# Editing a minibinder against an IMD domain-containing protein

The target was an IMD domain-containing protein from Pancrustacea, possibly a single domain of it.

Target sequence: MDTDEVIKLVDGVYKNILEKFNPGARQLINAGKAYLKALHGAAAASRLFNESLLKIASNAQHGGTNDIGAALMNIVEVYKGIQDQQMNILKAFYVDLLVPLETNLEKDTKVVQFEQKKFLQNHKIRTESYSKAAATMKKQRKKKNSPQSTDKDIKVN

Starting binder, the first reference: SEEEREDIKADLRRLLRYLERMEANFREIIRRSPGIGSPVAEAILRQLAFNKAKVERILERLERSQ

Predicted structure:
């Protein structure tokens, strides 16, 4: 495997990370955020439903059906407890998974971009040195064929 | 050249260590989070493993063709 082939393969790895992995990971994180937003909407609707149950339970208690009203109030309290746990789960999903994933992706993208540029710069500098030497030799040949030229071929690396 | 080849090997070893650290960081976050086994997290890890394997294969080829 020659050096030019290796450099192309390595640059291909950097490009795959930046052009396929990072956008794919971003899309998946954004889909997670959209899912979380929909779950928040569902939680809000659940609270409105429970508020309506609370009114029915309160009316039953004040209307002289205390046993039925007390049973309905117990159901309302169970639903309220479930809703509180749902909100805790949604918060944990955001704080403990989505935020760290997004933060790491943003950091990793910057590092990979920097490393790719540095890798290509290091190789281009060496290739450019050979190309400059070849261009210098070509210019010296043109001057050598011109009358009265005094520039000589300088063999320096 | 042999010198440029060794420089590229060194760059690849740094990239491999970086990919390994990324993988470990994502695994730790997923391990501590509710809802482990999310398809999103697994898709991310598969992409890291793919790129890591690619770097390993290039390194192996360079080491054998000395």
């Amino acid at each position: 495997m020659d050096t030019d082939e290796v450099i192309k393969l390595v640059d291909g790895v950097y490009k795959n990370i930046l052009e396929k992995f990072n956008p794919g990971a971003r899309q998946l994180i954004n889909a997670g955020k959209a899912y979380l937003k929909a779950l928040h909407g569902a939680a809000a609707a659940s609270r409105l439903f429970n508020e309506s149950l609370l009114k029915i339970a309160s009316n039953a208690q004040h209307g002289g059906t205390n046993d039925i009203g007390a049973a309905l109030m117990n159901i309302v309290e169970v639903y309220k407890g479930i809703q509180d746990q749902q909100m805790n789960i949604l918060k944990a999903f955001y704080v403990d998974l989505l935020v760290p994933l997004e933060t790491n992706l943003e950091k990793d993208t910057k590092v990979v971009q920097f490393e790719q540029k540095k890798f290509l710069q290091n190789h281009k500098i060496r290739t450019e040195s050979y190309s400059k030497a070849a261009a210098t030799m070509k210019k010296q040949r043109k001057k050598k064929n011109s009358p009265q030229s005094t520039d000589k071929d300088i063999k320096v690396n | 050249s042999e010198e440029e080849r060794e420089d590229i090997k060194a760059d690849l070893r740094r990239l491999l260590r970086y990919l390994e650290r990324m993988e470990a960081n994502f695994r730790e976050i997923i391990r501590r989070s509710p809802g482990i086994g999310s398809p999103v997290a697994e898709a991310i890890l598969r992409q890291l493993a793919f790129n890591k394997a690619k770097v390993e294969r290039i390194l192996e080829r360079l080491e054998r063709s000395q």

All structures and binding outcomes here were computed, not measured.

## 1. Positions 4, 11 and 22

The first candidate changed glutamate 4 to lysine, aspartate 11 to glutamate and methionine 22 to phenylalanine, all in binder helix 1. Glu4 had hydrogen-bonded to target His123, while Asp11 and Met22 had touched target Phe119 and Asp108, respectively.

In this variant, the predicted interaction was weakened, and the reference stood. Lys4 touched target His123 without the hydrogen bond, Glu11 kept its contact, and Phe22 leaned on target Phe21 instead. The lost bond may have contributed.

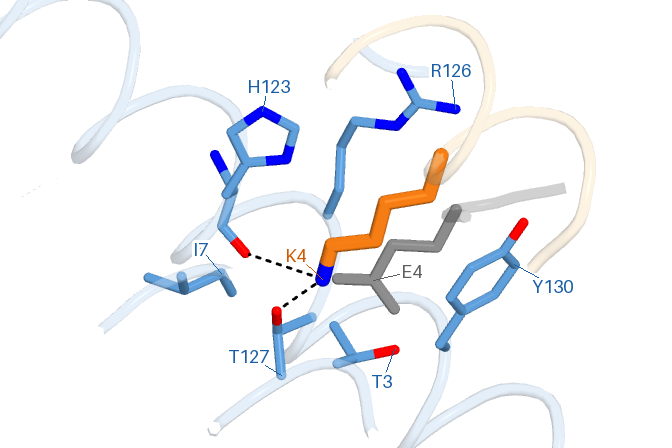
Glutamate 4 to lysine near target Thr3, His123 and Tyr130, with the old side chain gray, the new one orange and target residues blue. Throughout, dashed lines are the polar contacts of just the one model drawn; the text goes by what most predictions agree on, which may be fewer bonds.

## 2. Positions 19 and 51

This candidate changed leucine 19 to isoleucine in helix 1 and asparagine 51 to glutamate in helix 2. Leu19 had grazed target Ile17, and Asn51 had rested against it.

The edits brought tighter predicted binding, and this became the reference. Ile19 packed against target Ile17, while Glu51 also reached target Val13 and hydrogen-bonded to Asn16. Closer nonpolar fit, glutamate's longer reach or both may have helped.

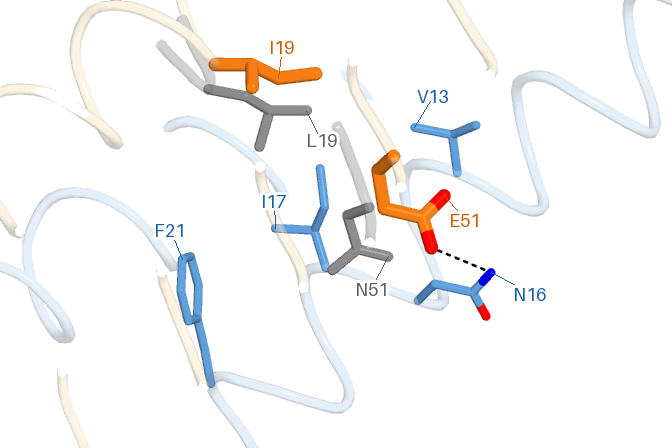
Leucine 19 to isoleucine and asparagine 51 to glutamate beside target Val13, Asn16 and Ile17.

## 3. Positions 25 and 36

The edits were asparagine 25 to histidine in helix 1 and isoleucine 36 to leucine in helix 2. Asn25 had brushed target Asn104; Ile36 had no consistent partner.

Here the pair lowered predicted binding sharply and was discarded. His25 hydrogen-bonded to target Asn104 and Asp108, and Leu36 met target Phe93. However, binder Met22 lost target Val112, and binder Phe26 lost target Asn104 and Leu105. The new bonds may have come at the expense of neighboring packing.

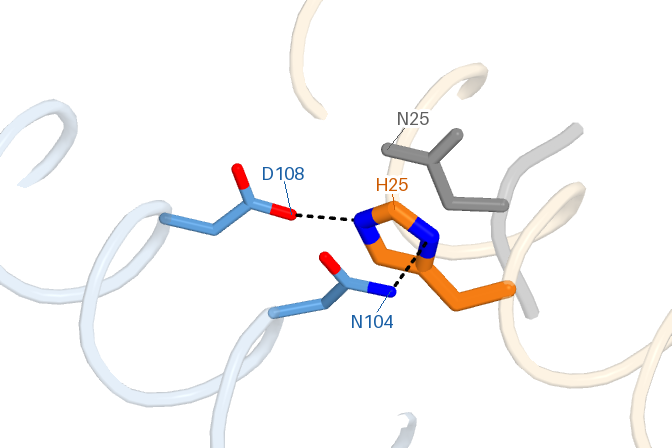
Asparagine 25 to histidine beside target Asn104 and Asp108.

## 4. Positions 19, 32 and 51

This candidate changed isoleucine 19 to glutamine, arginine 32 to glutamine and glutamate 51 to leucine. Ile19 and Glu51 had shared target Ile17, Glu51 had bonded to target Asn16, and Arg32 had formed a salt bridge with target Asp96.

The predicted interaction was greatly weakened, and the reference remained. No reliable arrangement emerged. Putting an amide on a nonpolar patch while removing polar pairings was a plausible cause.

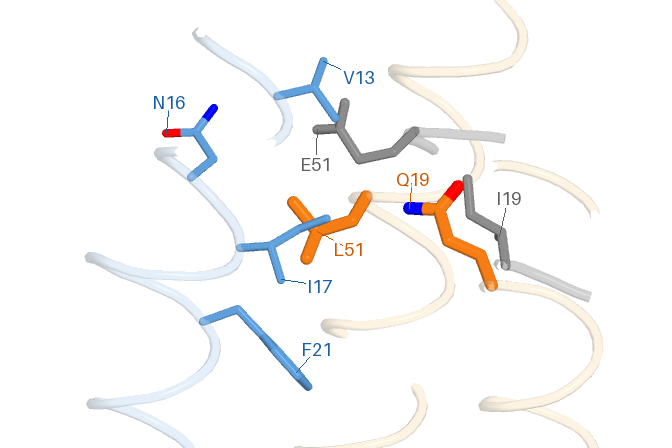
Isoleucine 19 to glutamine and glutamate 51 to leucine near target Asn16 and Ile17.

## 5. Positions 14, 51 and 58

The edits were arginine 14 to glutamine, glutamate 51 to asparagine and isoleucine 58 to leucine. Arg14, in helix 1, had paired with target Glu115 near the like-charged Lys118. In helix 2, Glu51 had bonded to target Asn16, and Ile58 had touched target Val6 and Leu9.

Much looser binding was predicted, so none was kept. The model could not place the binder with confidence. Asn51 had been compatible with the starting complex, so its return alone seemed an incomplete explanation.

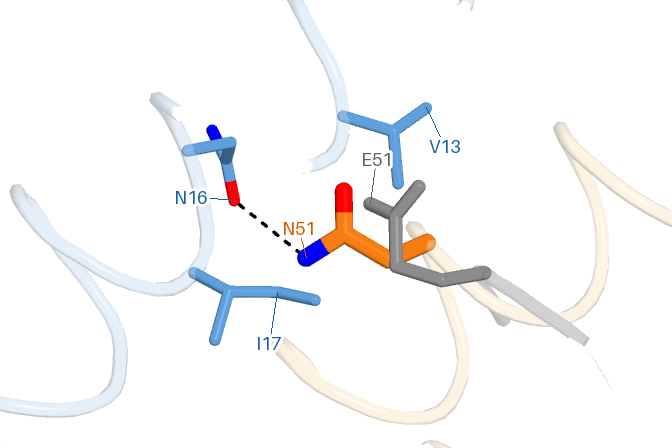
Glutamate 51 to asparagine near target Val13, Asn16 and Ile17.

## 6. Positions 25 and 65

This candidate combined asparagine 25 to histidine with serine 65 to alanine, near the binder's end. Asn25 had skimmed target Asn104; Ser65 had made no lasting contact.

Here the edits lowered predicted binding steeply and were dropped. His25 bonded to target Asn104 and Asp108, and binder Met22 and Phe26 lost the same packing as in candidate 3. Since Ala65 had no steady partner, histidine was the likelier cause on this reference.

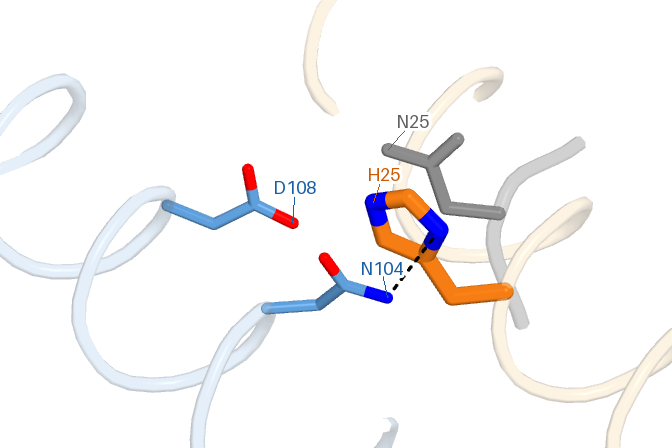
Asparagine 25 to histidine with target Asn104 and Asp108.

## 7. Positions 29, 47 and 51

The edits were isoleucine 29 to phenylalanine, glutamine 47 to methionine and glutamate 51 to lysine. Ile29, late in helix 1, had nestled against target Pro100, Leu101 and Asn104. In helix 2, Gln47 had touched target Lys20, and Glu51 had bonded to target Asn16.

The modelled interaction was severely weakened, leaving the reference unchanged. With no dependable structure, a poorly fitting ring at 29 and the charge reversal at 51 remained only possibilities.

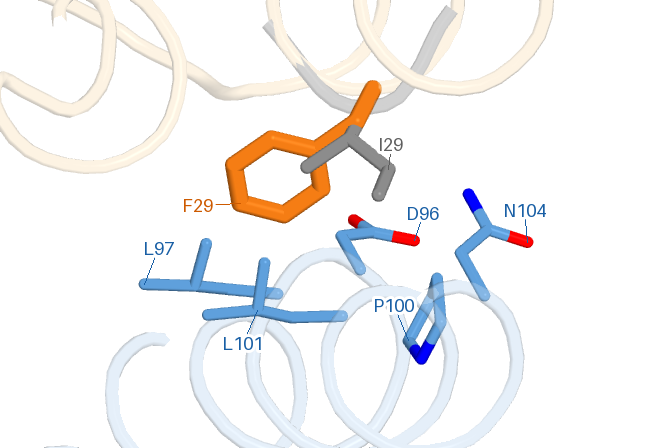
Isoleucine 29 to phenylalanine, overlaid on the reference pose near target Pro100, Leu101 and Asn104.

## 8. Positions 29, 48 and 54

This candidate changed isoleucine 29 to valine, leucine 48 to glutamine and lysine 54 to aspartate. Ile29 had lain against target Pro100, Leu101 and Asn104. In helix 2, Leu48 had covered target Ile17, and Lys54 had grazed target Asn16.

Far looser binding was predicted, and the candidate was set aside. Its placement was uncertain. Shortening one hydrophobic side chain and making another polar may have eroded the nonpolar interface.

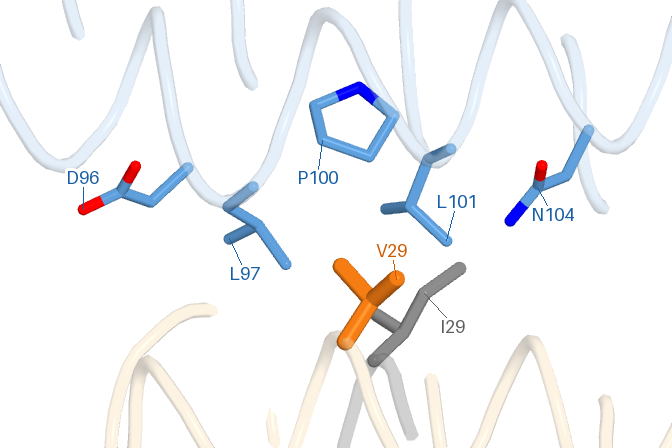
Isoleucine 29 to valine near target Pro100, Leu101 and Asn104.

## 9. Positions 8 and 25

The edits, both in helix 1, were isoleucine 8 to leucine and asparagine 25 to histidine. Ile8 had touched target His123, and Asn25 had just reached target Asn104.

Here the pair lowered predicted binding markedly and was not retained. Leu8 lay against target Thr3, Val6 and Ile7, and His25 touched target Asn104 without hydrogen bonding. Binder Ile19 lost target Ile17 and binder Met22 lost target Val112, again suggesting disturbed packing.

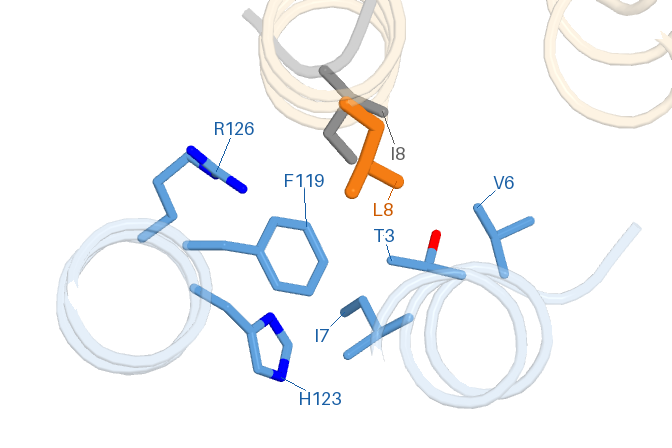
Isoleucine 8 to leucine among target Thr3, Val6, Ile7 and His123.

## 10. Positions 22 and 36

This candidate changed methionine 22 to lysine and isoleucine 36 to leucine. Met22 had spanned target Phe21, Asp108 and Val112; Ile36 had lacked a steady contact.

The predicted interaction was strongly weakened, and the reference stayed. Lys22 formed a salt bridge with target Asp108 but lost Val112, while Leu36 brushed target Phe93 and Leu97. Binder Tyr18 lost its bond to target Glu115. The salt bridge perhaps failed to repay the cost of placing charge beside nonpolar residues.

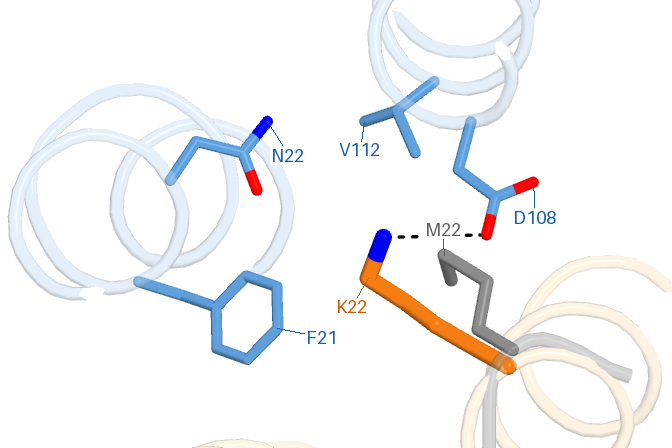
Methionine 22 to lysine near target Phe21, Asp108 and Val112.

## 11. Positions 5, 12 and 44

The edits were arginine 5 to isoleucine and leucine 12 to threonine in helix 1, and isoleucine 44 to leucine in helix 2. Arg5 had no regular partner, Leu12 had touched target Val10, and Ile44 had met target Lys20, Phe21 and Leu105.

Tighter binding was predicted, and this became the reference. The binder shifted, setting Leu44 against target Phe21 and Leu28. Ile5 and Thr12 only grazed target Thr3 and Val10, respectively. Binder Glu4 gained a hydrogen bond to target Thr3, and binder Asn25 settled against target Asn104. The overall repositioning may have mattered more than any single contact.

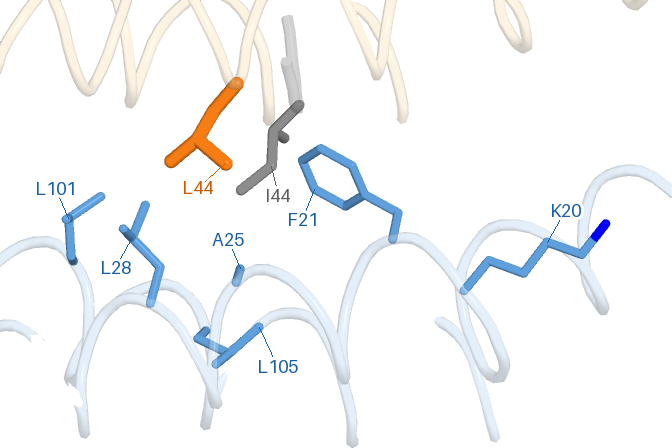
Isoleucine 44 to leucine near target Lys20, Phe21, Leu28 and Leu105.

## 12. Positions 11, 25 and 47

This candidate changed aspartate 11 to glutamate, asparagine 25 to histidine and glutamine 47 to glutamate. Asp11 had touched target Phe119 and bonded to His123. Asn25 and Gln47 had rested on target Asn104 and Phe21, respectively.

Here the edits kept predicted binding steady, so the reference held. Glu11 added a hydrogen bond to target Asn122, His25 added one to target Asp108, and Glu47 kept its contact. Histidine was now tolerated, perhaps because the packing it had apparently disturbed was already gone from the shifted reference.

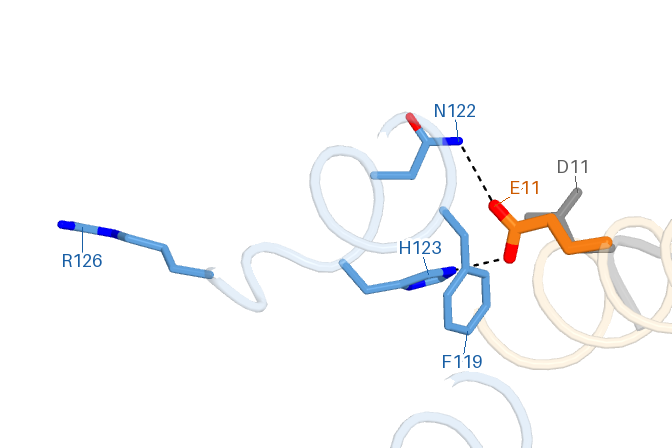
Aspartate 11 to glutamate beside target Phe119, Asn122 and His123.

## 13. Positions 7, 14 and 32

The edits, all in helix 1, were aspartate 7 to glutamate, arginine 14 to tyrosine and arginine 32 to asparagine. Asp7 had brushed target His123; Arg14 and Arg32 had formed salt bridges with target Glu115 and Asp96, respectively.

The predicted interaction was preserved, and the reference was kept. Glu7 paired with target Arg126, Tyr14 lay against target Glu115, and Asn32 skimmed target Asp96. The arginine bridges appeared replaceable, possibly offset by the new pairing and by removing repulsion from target Lys118.

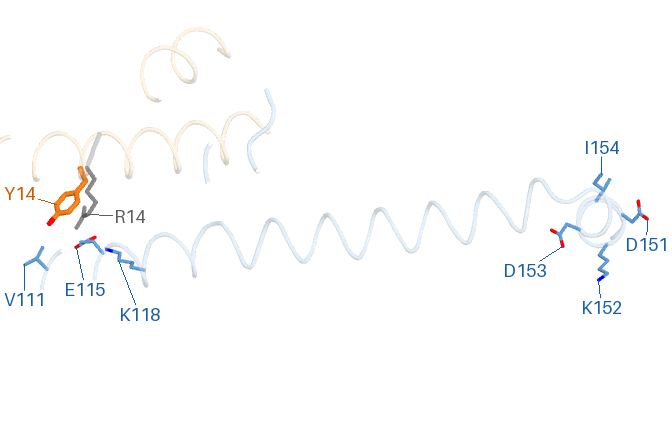
Arginine 14 to tyrosine near target Val111, Glu115 and Lys118.

## 14. Positions 8 and 25

This candidate applied isoleucine 8 to leucine and asparagine 25 to histidine to the current reference. Ile8 had touched target Thr3, Ile7 and His123; Asn25 had touched target Asn104.

Steady binding was predicted, and neither edit was adopted. Leu8 added target Val6 and Phe119, and His25 bonded to target Asp108, but binder Glu4 lost target Thr3. The same pair had been costly in candidate 9, so its effect depended on the surrounding design.

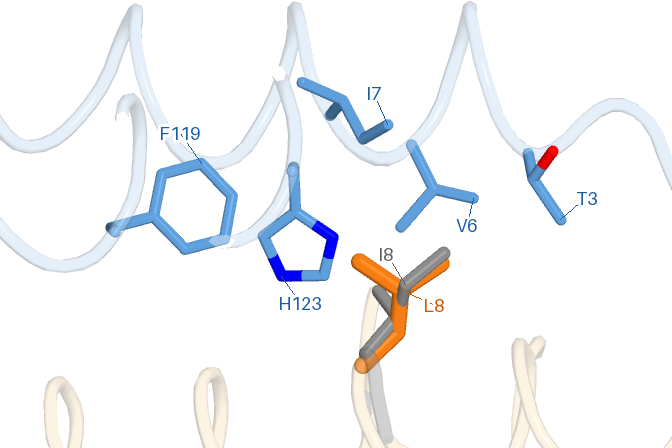
Isoleucine 8 to leucine among target Val6, Ile7, Phe119 and His123.

## 15. Positions 25, 26 and 46

The edits were asparagine 25 to histidine, phenylalanine 26 to tyrosine and arginine 46 to aspartate. Asn25 had touched target Asn104, and Phe26 had packed against target Phe21 and Leu101. Arg46, in helix 2, had no stable partner.

Here the edits left predicted binding about level, and the reference remained. His25 again bonded to target Asp108, Tyr26 kept the ring's contacts, and Asp46 stayed unengaged. Retaining the aromatic packing probably explained the tolerance.

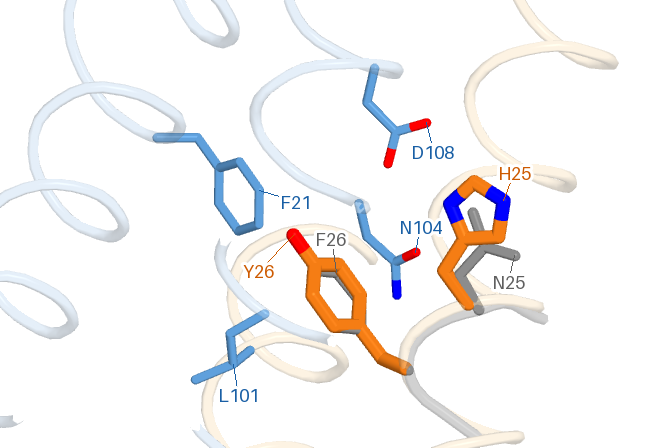
Asparagine 25 to histidine and phenylalanine 26 to tyrosine near target Phe21, Leu101, Asn104 and Asp108.

## 16. Positions 14, 44 and 58

This candidate changed arginine 14 to asparagine, leucine 44 to tryptophan and isoleucine 58 to valine. Arg14 had paired with target Glu115, Leu44 had touched target Phe21 and Leu28, and Ile58 had covered target Leu9 and Val10.

The predicted interaction was weakened, and the edits were rejected. Asn14 disengaged, and Val58 lost target Val10. Trp44 additionally reached target Ala25 and Leu101, but binder Ile29 lost Leu101, suggesting that the large ring displaced a neighbor.

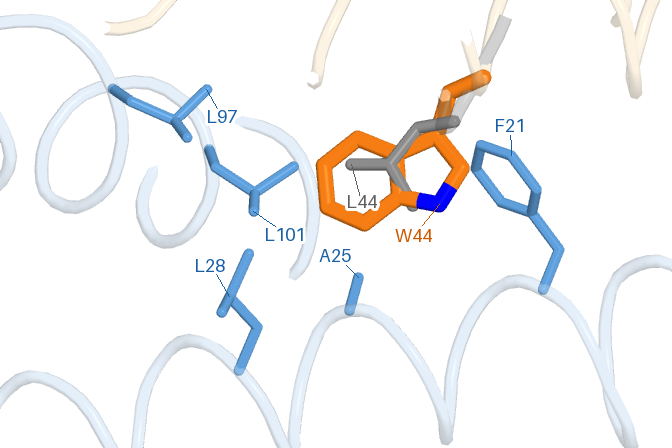
Leucine 44 to tryptophan among target Phe21, Ala25, Leu28 and Leu101.

## The resulting design

Candidate 11 was the best overall, with far better predicted binding than the start. It carried Ile5, Thr12, Ile19, Leu44 and Glu51.

Final sequence: SEEEIEDIKADTRRLLRYIERMEANFREIIRRSPGIGSPVAEALLRQLAFEKAKVERILERLERSQ

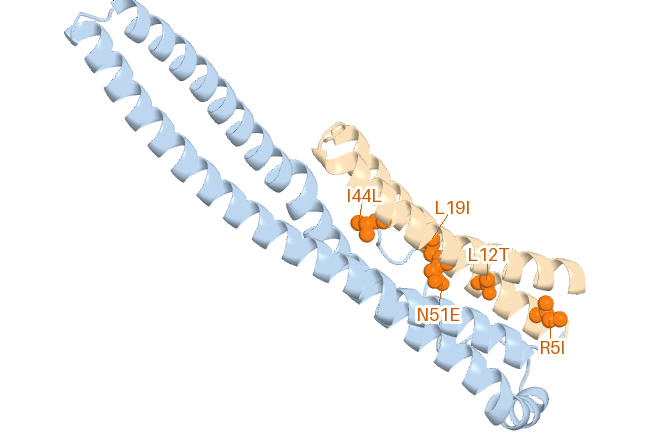
The final complex, with the target pale blue, the binder pale orange and side chains differing from the start as orange spheres.

## What the target wants

The predictions favored a largely nonpolar seam across both binder helices. Met22, an aromatic ring at 26, Leu44 and Leu48 gathered around target Phe21. Ile19 covered target Ile17, Ile29 met target Pro100 and Leu101, and Ile58 met target Leu9 and Val10. Among polar contacts, the favored design bonded Glu51 to target Asn16, Tyr18 to target Asp108 and Asp11 to target His123. Binder positions 14, 32 and 46 appeared more flexible.

The predictions disfavored candidates with polar or charged residues at 19, 22 or 48, resized side chains at 29, tryptophan at 44 or a replacement for Glu51, although all these edits came with others. Histidine at 25 never accompanied a gain: extra hydrogen bonds seemed to matter less than keeping the surrounding packing intact.